Mutating a nanobody against an Austropuccinia psidii gag domain protein

The target was the retrotransposon gag domain-containing protein from Austropuccinia psidii MF-1.

Target sequence: MDIQNESLSSEKEALKQLPEPSSWPKFSRTGEYDHMELIDYIYGLFIYVPSISDYWITARLNKAFKGHASIWYTKMKQIHGRRNWPWWKSEIIKEDSKGTWI

Starting nanobody, numbered sequentially rather than by an antibody scheme: QVQLVESGGRLVQTGGSLRLSCAASGDTSNIEFMGWFRQAPGKEREFVAAIDADRGKTYYADSVAGRFTISRDNAKNTVALQMNSLKPEDTAIYYCAALGGSENTPVYVYWGQGTQVTVSS

Co-folded model of the target and the binder:
């Protein structure tokens, strides 16, 4: 009991050090905030809190997109389902090289 | 396998400067980031700074931003932490760590033994 409660409390405490997902910078294909800056930001979440769950981040990844990039993200999630960060990183790079994002 | 060896920790007075170094040996081809964590007595280990292996993008904890600078040496297997304007609260064991790149989730796979930094009043 206490060990699980301590683990949950410790993870909650570590997560408080991260910015709220609603405040994450949002990437679109046309803004100053480019796809590599998006990738760097998401890596920063892993870098800052080593115990962070990949799923915690990727389940909220929609919070990092807007505009046409958000439409692309939603389509990719519907087609491919649950994927980890390396997969999303690879798809982000691939889509930017095509210049379409849809 | 990768081995990380820290050096440079010592006693220094408040306001002083210190440079830590971390040498990586072995197969470093899958390391994406190298960086530093620290642990003060009675506290949890905390992030200090990290640098991207390829593009050199840097990351800093708020508590050290503007005072500490992380860099890679001419040899890409060495990372340095320049610590300026040191304060007593910077006293800790400093650990070098490497975040391993794989097709799986980013994970700090390699840790050094630690080097003691003590900042006296």
């Amino acid at each position: 009991m206490d060990i699980q409660n301590e683990s949950l409390s410790s993870e909650k405490e570590a997560l408080k050090q991260l910015p709220e997902p609603s405040s994450w910078p949002k990437f679109s294909r046309t803004g100053e905030y480019d796809h590599m800056e998006l990738i760097d930001y998401i890596y920063g979440l892993f870098i800052y809190v080593p115990s962070i769950s990949d799923y915690w981040i990727t389940a909220r990844l929609n919070k990092a997109f807007k505009g046409h990039a958000s439409i692309w993200y939603t389509k990719m999630k519907q087609i491919h389902g649950r994927r980890n960060w390396p997969w999303w990183k690879s798809e982000i790079i691939k889509e930017d090289s095509k210049g379409t994002w849809i | 396998q990768v081995q990380l060896v820290e050096s440079g920790g010592r006693l220094v007075q408040t306001g002083g400067s210190l440079r830590l170094s971390c040498a990586a040996s072995g197969d470093t081809s899958n390391i994406e980031f190298m960086g530093w964590f620290r642990q003060a007595p009675g506290k949890e280990r905390e992030f200090v700074a990290a640098i991207d292996a390829d593009r050199g993008k840097t990351y800093y904890a708020d508590s050290v931003a503007g005072r500490f600078t992380i860099s890679r040496d001419n040899a890409k297997n060495t990372v340095a932490l320049q610590m300026n304007s040191l304060k007593p609260e910077d006293t800790a064991i400093y650990y070098c760590a490497a975040l391993g790149g794989s097709e799986n989730t980013p994970v700090y796979v390699y840790w050094g033994q630690g080097t003691q930094v003590t900042v006296s009043s």

All structures and binding effects described here were predicted by computation, and none was measured.

The first step was Ser102Tyr+Asn104Trp in the binder's CDR3, where Ser102 had only grazed target Pro86, and Asn104 target Asn84 and Pro86. Built from the starting design, this variant was predicted to be the weaker binder. It could not be placed reliably on the target, so its contacts were unknown. Two large rings may have been hard to accommodate there, but that was only a guess, and the starting design was kept.

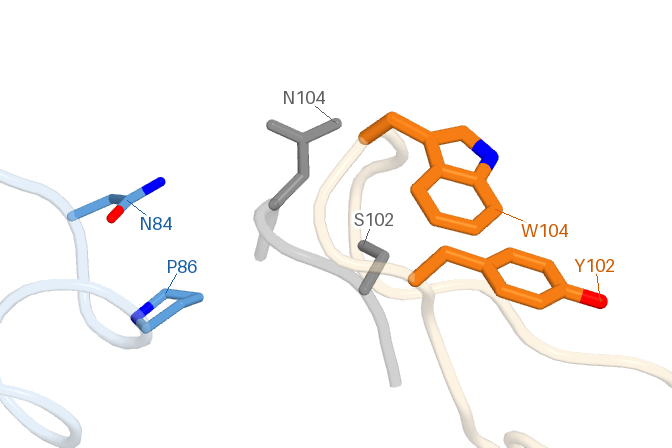
Ser102Tyr+Asn104Trp laid onto the earlier pose near target Asn84 and Pro86, with old side chains gray, new ones orange and target residues blue. Here and below, any dashes link polar atoms that lie close in one sampled model; the text goes by what most predictions agree on, which may be fewer bonds.

Next came Glu32His+Val109Trp. In CDR1, Glu32 had rested against target Tyr43, hydrogen bonded to it and formed a salt bridge with target Lys89, while Val109 in CDR3 had no lasting contact. The predicted effect on affinity was highly beneficial, and this became the best design so far. His32 kept both Tyr43 interactions without the salt bridge. Trp109 lay against target Ile47 and Pro50 and hydrogen bonded to the backbone of target Phe46. The pose shifted, bringing binder Leu99, Ser102 and Glu103 to target Tyr43, Asn84 and Trp87, respectively. An indole can cover a hydrophobic patch while donating a hydrogen bond, which plausibly helped, though this step alone could not divide the credit.

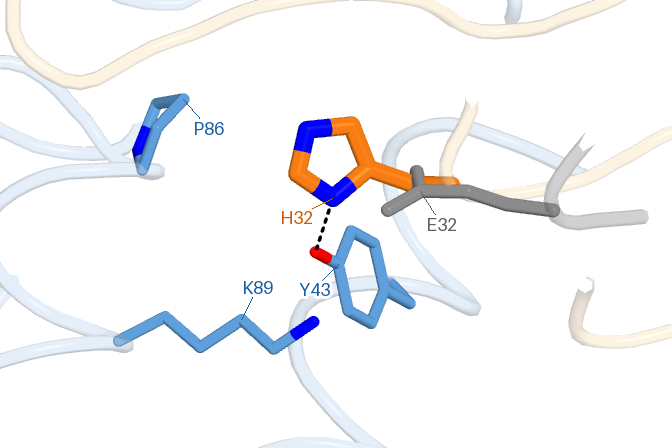
Glu32His with target Tyr43, Pro86 and Lys89.

Ser102Tyr was then tried alone, replacing a serine that now made a backbone hydrogen bond with target Asn84. The computed verdict was that it destabilized binding, and it was dropped. Tyr102 lost that bond and only brushed target Asn84 and Pro86, although binder His32 gained contact with Pro86. The ring probably disturbed the loop without finding a surface to cover.

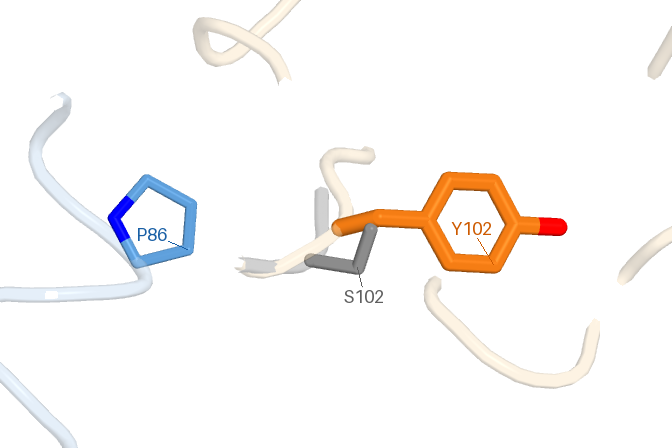
Ser102Tyr with target Pro86.

Ser102Lys replaced the same serine, with its backbone bond to target Asn84. In the prediction this seemed not to matter for binding, so serine stayed. Lys102 preserved the bond, suggesting that the loop's path counted for more than this side chain. Elsewhere, binder Asp52 and Asp54 gained salt bridges with target Lys89 while His32 let go of target Tyr43, changes that may have cancelled out.

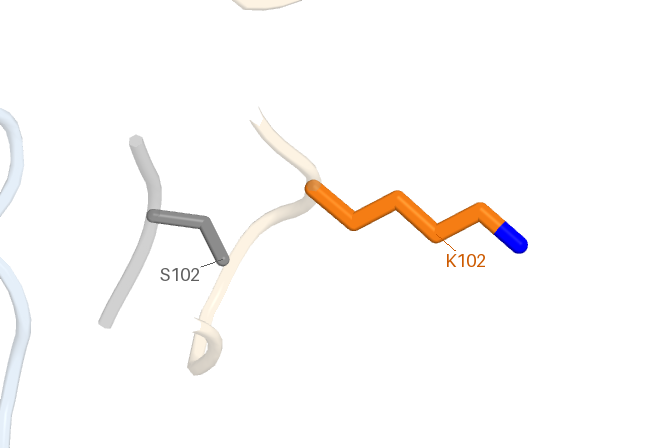
Ser102Lys, with the old binder laid onto the new pose and no target residue near enough to draw.

His32Arg changed the CDR1 histidine that leaned on target Tyr43 and hydrogen bonded to it. Bearing this mutation, the binder was expected to bind with about the same strength, and histidine was retained. Arg32 still touched Tyr43 but lost the hydrogen bond and put a positive charge near target Lys89. A new contact between binder Glu103 and target Ser90 may have offset those costs.

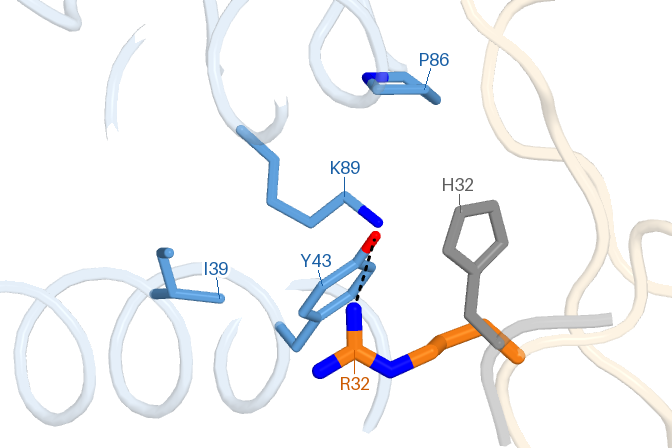
His32Arg with target Ile39, Tyr43, Pro86 and Lys89.

Phe33Ile altered the neighboring CDR1 residue, whose ring had sat against Tyr43 and Ile47 on a target helix. The calculations indicated that it favored complex formation, and it was carried forward in the best design so far. Ile33 touched the same residues. Around it, binder His32 reached target Pro86, binder Leu99 reached target Phe46, and binder Asp54 paired with target Lys89, although some CDR3 contacts were lost. A smaller, branched hydrophobic side chain probably let its neighbors settle more closely onto the target.

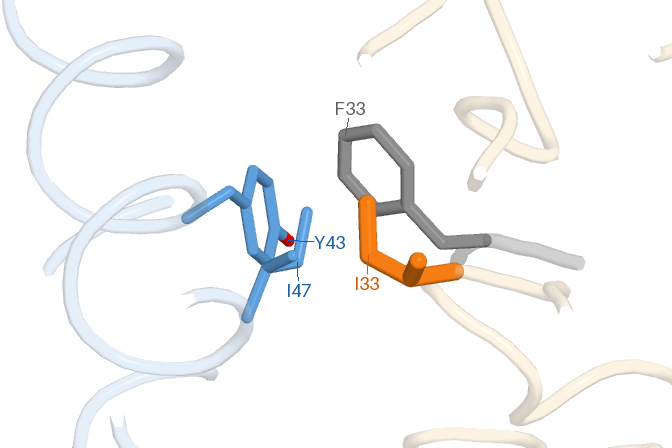
Phe33Ile with target Tyr43 and Ile47.

Thr105Gln changed a CDR3 residue that only skimmed target Asn84 and Pro86. Made from the best design so far, the variant was predicted to bind neither more nor less strongly and was not kept. Glutamine stayed just as peripheral, its extra reach apparently finding no partner.

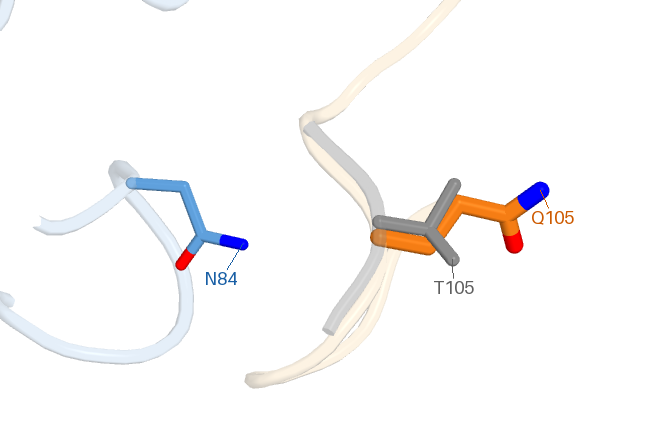
Thr105Gln with target Asn84.

Trp109Ile replaced the indole that by now covered target Phe46, Ile47 and Pro50 and bonded to the Phe46 backbone. The modelled effect on affinity was severely detrimental, so tryptophan stayed. Ile109 made no lasting contact, the pose shifted, and binder His32 lost target Tyr43 and Pro86. Like the original valine, isoleucine is hydrophobic but short and has no side-chain donor. This single mutation pointed to Trp109 as an anchor for the whole pose.

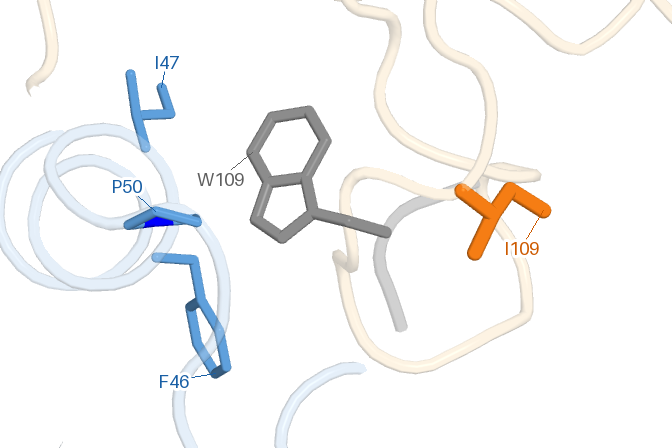
Trp109Ile with target Phe46, Ile47 and Pro50.

Pro106Gly removed a CDR3 ring that had rested on target Asp54 and Tyr55. The change was computed to be neutral for binding and was not adopted. Gly106 made only glancing contact, while binder Glu103 gained target Pro86 and lost its hydrogen bond to target Ser90. The proline's packing apparently contributed little, or the more flexible loop made up for it.

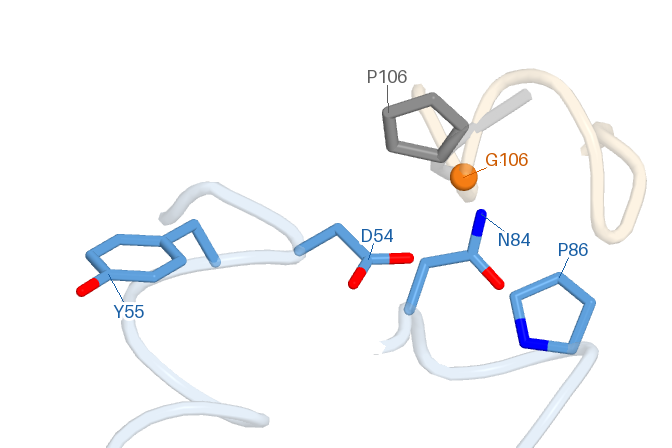
Pro106Gly with target Asp54, Tyr55, Asn84 and Pro86.

Thr105Val returned to the threonine at the fringe of target Asn84 and Pro86. It seemed to make no difference to predicted binding, and threonine remained. Valine, with a methyl in place of the hydroxyl, was equally loosely engaged. Together with the glutamine result, this suggested that the target asked little of position 105.

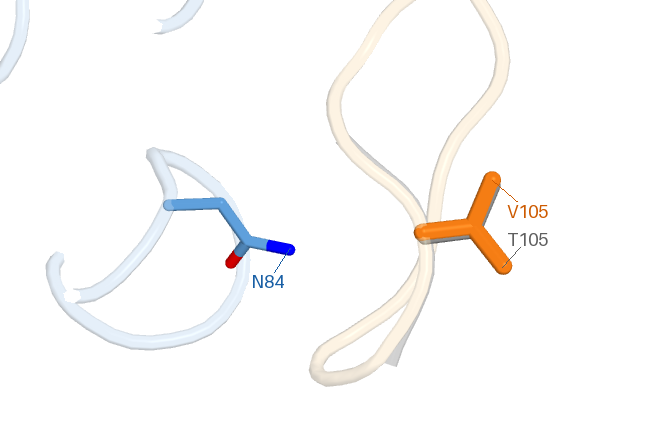
Thr105Val with target Asn84.

Ile33Leu+Trp109Met changed two hydrophobic contacts, Ile33 on target Tyr43 and Ile47, and Trp109 on target Phe46, Ile47 and Pro50. With these mutations the binder was predicted to bind less strongly, and both were discarded. Leu33 held only Tyr43, and Met109 held only Pro50, with no backbone hydrogen bond. Losing the indole was a likely cause, given Trp109Ile, but the leucine's share could not be separated.

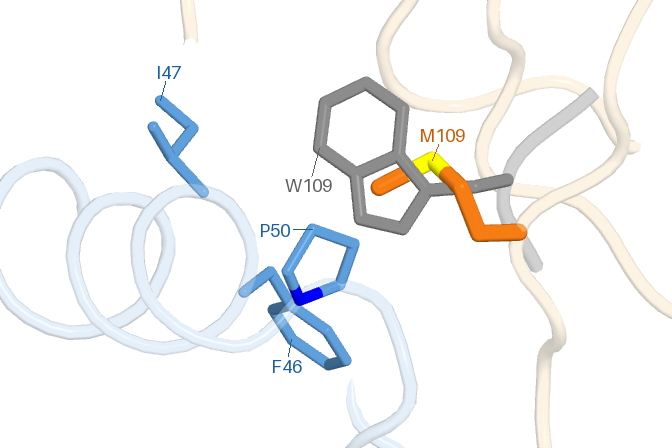
Trp109Met with target Phe46, Ile47 and Pro50.

Arg55Pro+Tyr59Arg fell in CDR2. Arg55 had touched target Met36 and formed a salt bridge with target Asp40, while Tyr59 had bonded to the Asp40 backbone and touched target Ile47. The calculations indicated that the pair disfavored complex formation, so it was set aside. Arg59 kept the tyrosine's contacts, and both it and binder Lys57 gained salt bridges with Asp40. However, Pro55 scarcely reached Met36, and binder Asp54 lost target Lys89. The new charge pairs apparently did not repay those losses, and proline may also have strained the loop.

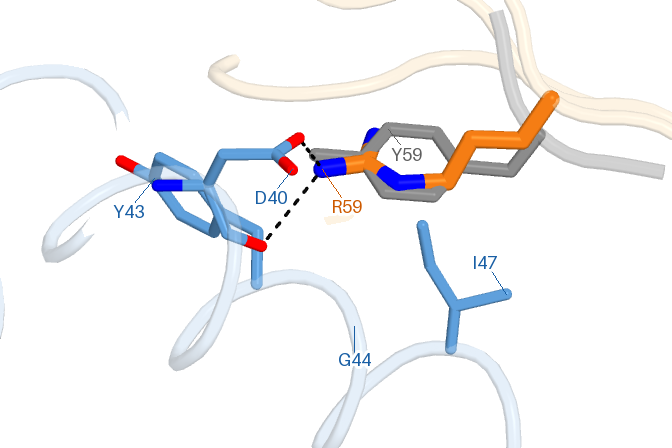
Tyr59Arg with target Asp40, Tyr43, Gly44 and Ile47.

His32Ile replaced a histidine that touched target Tyr43 and Pro86 and hydrogen bonded to the tyrosine. Compared with the best design so far, the variant was the weaker binder in the prediction and was dropped. Ile32 kept only nonpolar contact with Tyr43, and binder Tyr59 lost its bond to the target Asp40 backbone. Since arginine had been tolerated without the Tyr43 hydrogen bond, that bond alone was an unlikely explanation. A branched, nonpolar side chain may simply have suited this partly polar spot less well.

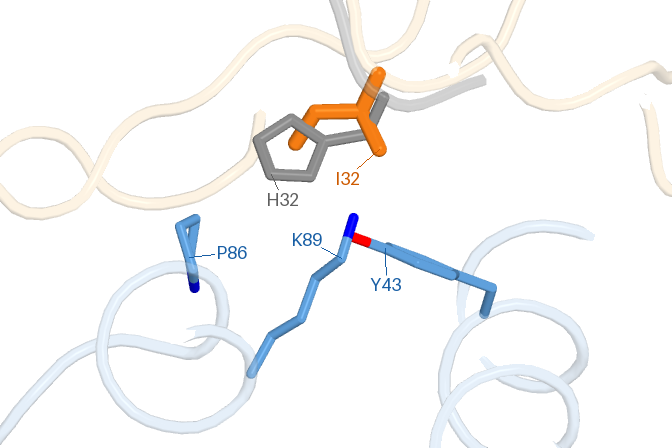
His32Ile with target Tyr43, Pro86 and Lys89.

Ile33Tyr+Leu99Phe put aromatic rings where Ile33 had met target Tyr43 and Ile47, and where Leu99 in CDR3 had met target Tyr43 and Phe46. The expected effect on affinity was strongly detrimental, and neither was kept. Tyr33 touched Tyr43 and target Lys89 but left Ile47, Phe99 held only Phe46, and binder His32 came away from Tyr43. Together the larger rings probably crowded the space around that tyrosine.

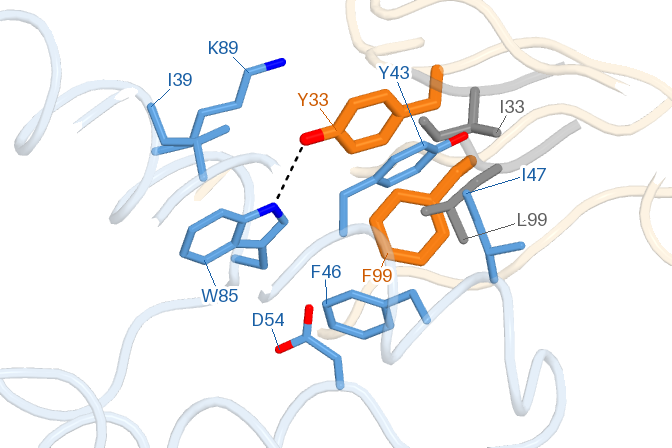
Ile33Tyr+Leu99Phe with target residues including Tyr43, Phe46, Ile47 and Lys89.

Ile33Leu+Tyr59His changed two residues that shared target Ile47, with Ile33 also touching target Tyr43 and Tyr59 bonding to the target Asp40 backbone. The computed verdict was destabilizing for binding, and the pair was not carried forward. Leu33 kept both partners this time, while His59 stayed on Ile47 but lost the hydrogen bond. Histidine may have been too short to stand in for the tyrosine hydroxyl, though neither mutation was tested alone.

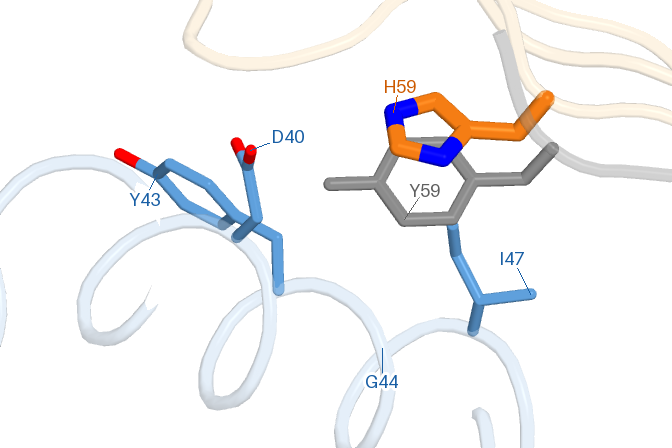
Tyr59His with target Asp40, Tyr43, Gly44 and Ile47.

Glu103Tyr+Trp109Leu followed in CDR3. Glu103 had lain against target Trp87, with a hydrogen bond to target Ser90 and a backbone one to target Asn84, while Trp109 had covered target Phe46, Ile47 and Pro50. The pair seemed to hurt predicted binding badly and was discarded. Tyr103 touched only target Lys89, Leu109 found no stable partner, and the pose shifted, taking binder His32 off target Tyr43. The resemblance to Trp109Ile suggested a lost anchor, though Tyr103 may have added to the damage.

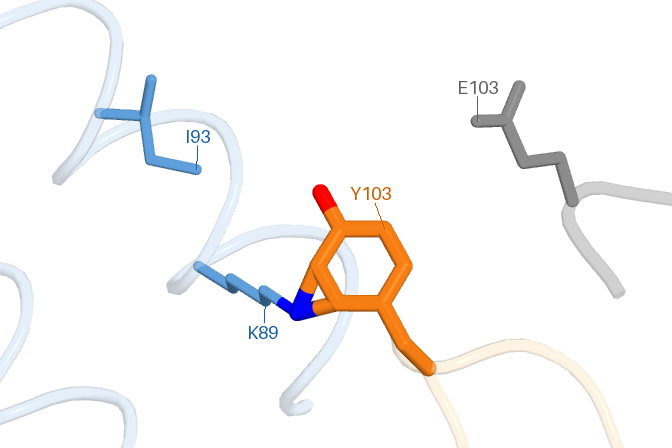
Glu103Tyr with target Lys89 and Ile93, the old binder laid onto the new pose.

Gly101Ser+Pro106Phe changed a CDR3 glycine that grazed target Pro86 and the proline on target Asp54 and Tyr55. Carrying both, the binder was expected to hold the target less strongly, so they were dropped. Ser101 remained marginal, Phe106 kept only target Asp54, and binder Ser102 and Glu103 lost their backbone bonds to target Asn84. Since Pro106Gly had been tolerated, added bulk or the loss of Gly101's flexibility seemed a likelier cause than the missing proline.

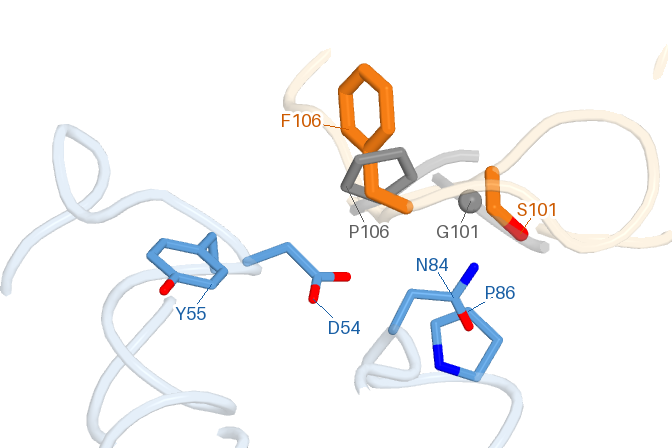
Gly101Ser+Pro106Phe with target Asp54, Tyr55, Asn84 and Pro86.

Tyr59Pro+Leu99Phe replaced the tyrosine spanning target Asp40 and Ile47 and the leucine against target Tyr43 and Phe46. The calculations indicated that this greatly disfavored complex formation, and the best design so far was unchanged. No dependable arrangement of the complex emerged, so contacts could not explain the result. Proline may have disrupted the binder's strand, and Phe99 may have been too bulky.

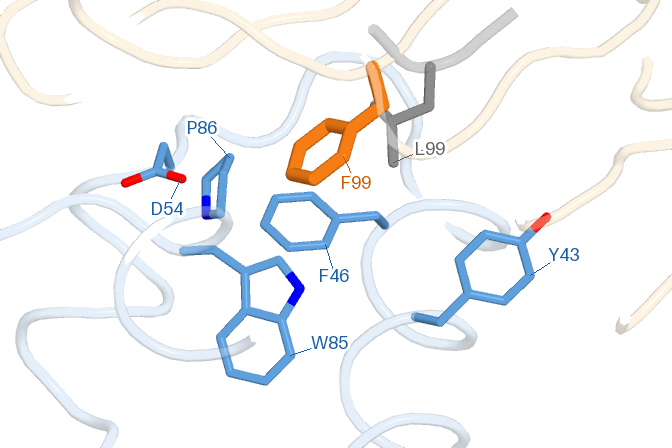
Leu99Phe with target Tyr43, Phe46, Asp54, Trp85 and Pro86.

The best design overall carried Glu32His+Phe33Ile+Val109Trp. It had a confidently modelled interface and was predicted to bind far better than the starting nanobody.

Final sequence: QVQLVESGGRLVQTGGSLRLSCAASGDTSNIHIMGWFRQAPGKEREFVAAIDADRGKTYYADSVAGRFTISRDNAKNTVALQMNSLKPEDTAIYYCAALGGSENTPVYWYWGQGTQVTVSS

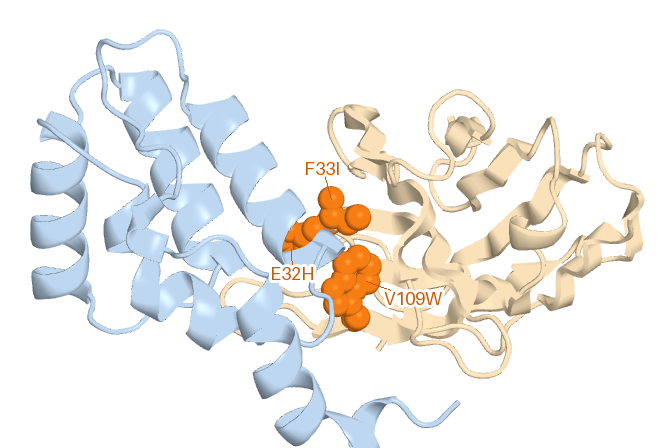
The whole final complex, with the target pale blue, the binder pale orange and the side chains changed from the start as orange spheres.

Overall, the predictions favored a binder that covered the target's hydrophobic patch of Tyr43, Phe46, Ile47 and Pro50. The clearest preference was tryptophan at binder position 109, broad enough to span much of the patch and able to bond to the target backbone. Compact isoleucine was preferred to phenylalanine at 33, with Leu99 completing the packing and histidine, or about equally arginine, at 32. Around this core, the favored design kept binder Arg55 and Tyr59 on target Asp40, binder Asp54 on target Lys89, and the backbone bonds from binder 102 and 103 to target Asn84.

Binder position 105 tolerated both substitutions tried, as 102 did lysine and 106 glycine, all without predicted gain. The predictions argued against smaller aliphatic residues at 109, isoleucine at 32 and tyrosine at 102. With less certainty, because the mutations came in pairs, they also argued against extra aromatic bulk at 99 or along the CDR3 tip, and against prolines in CDR2.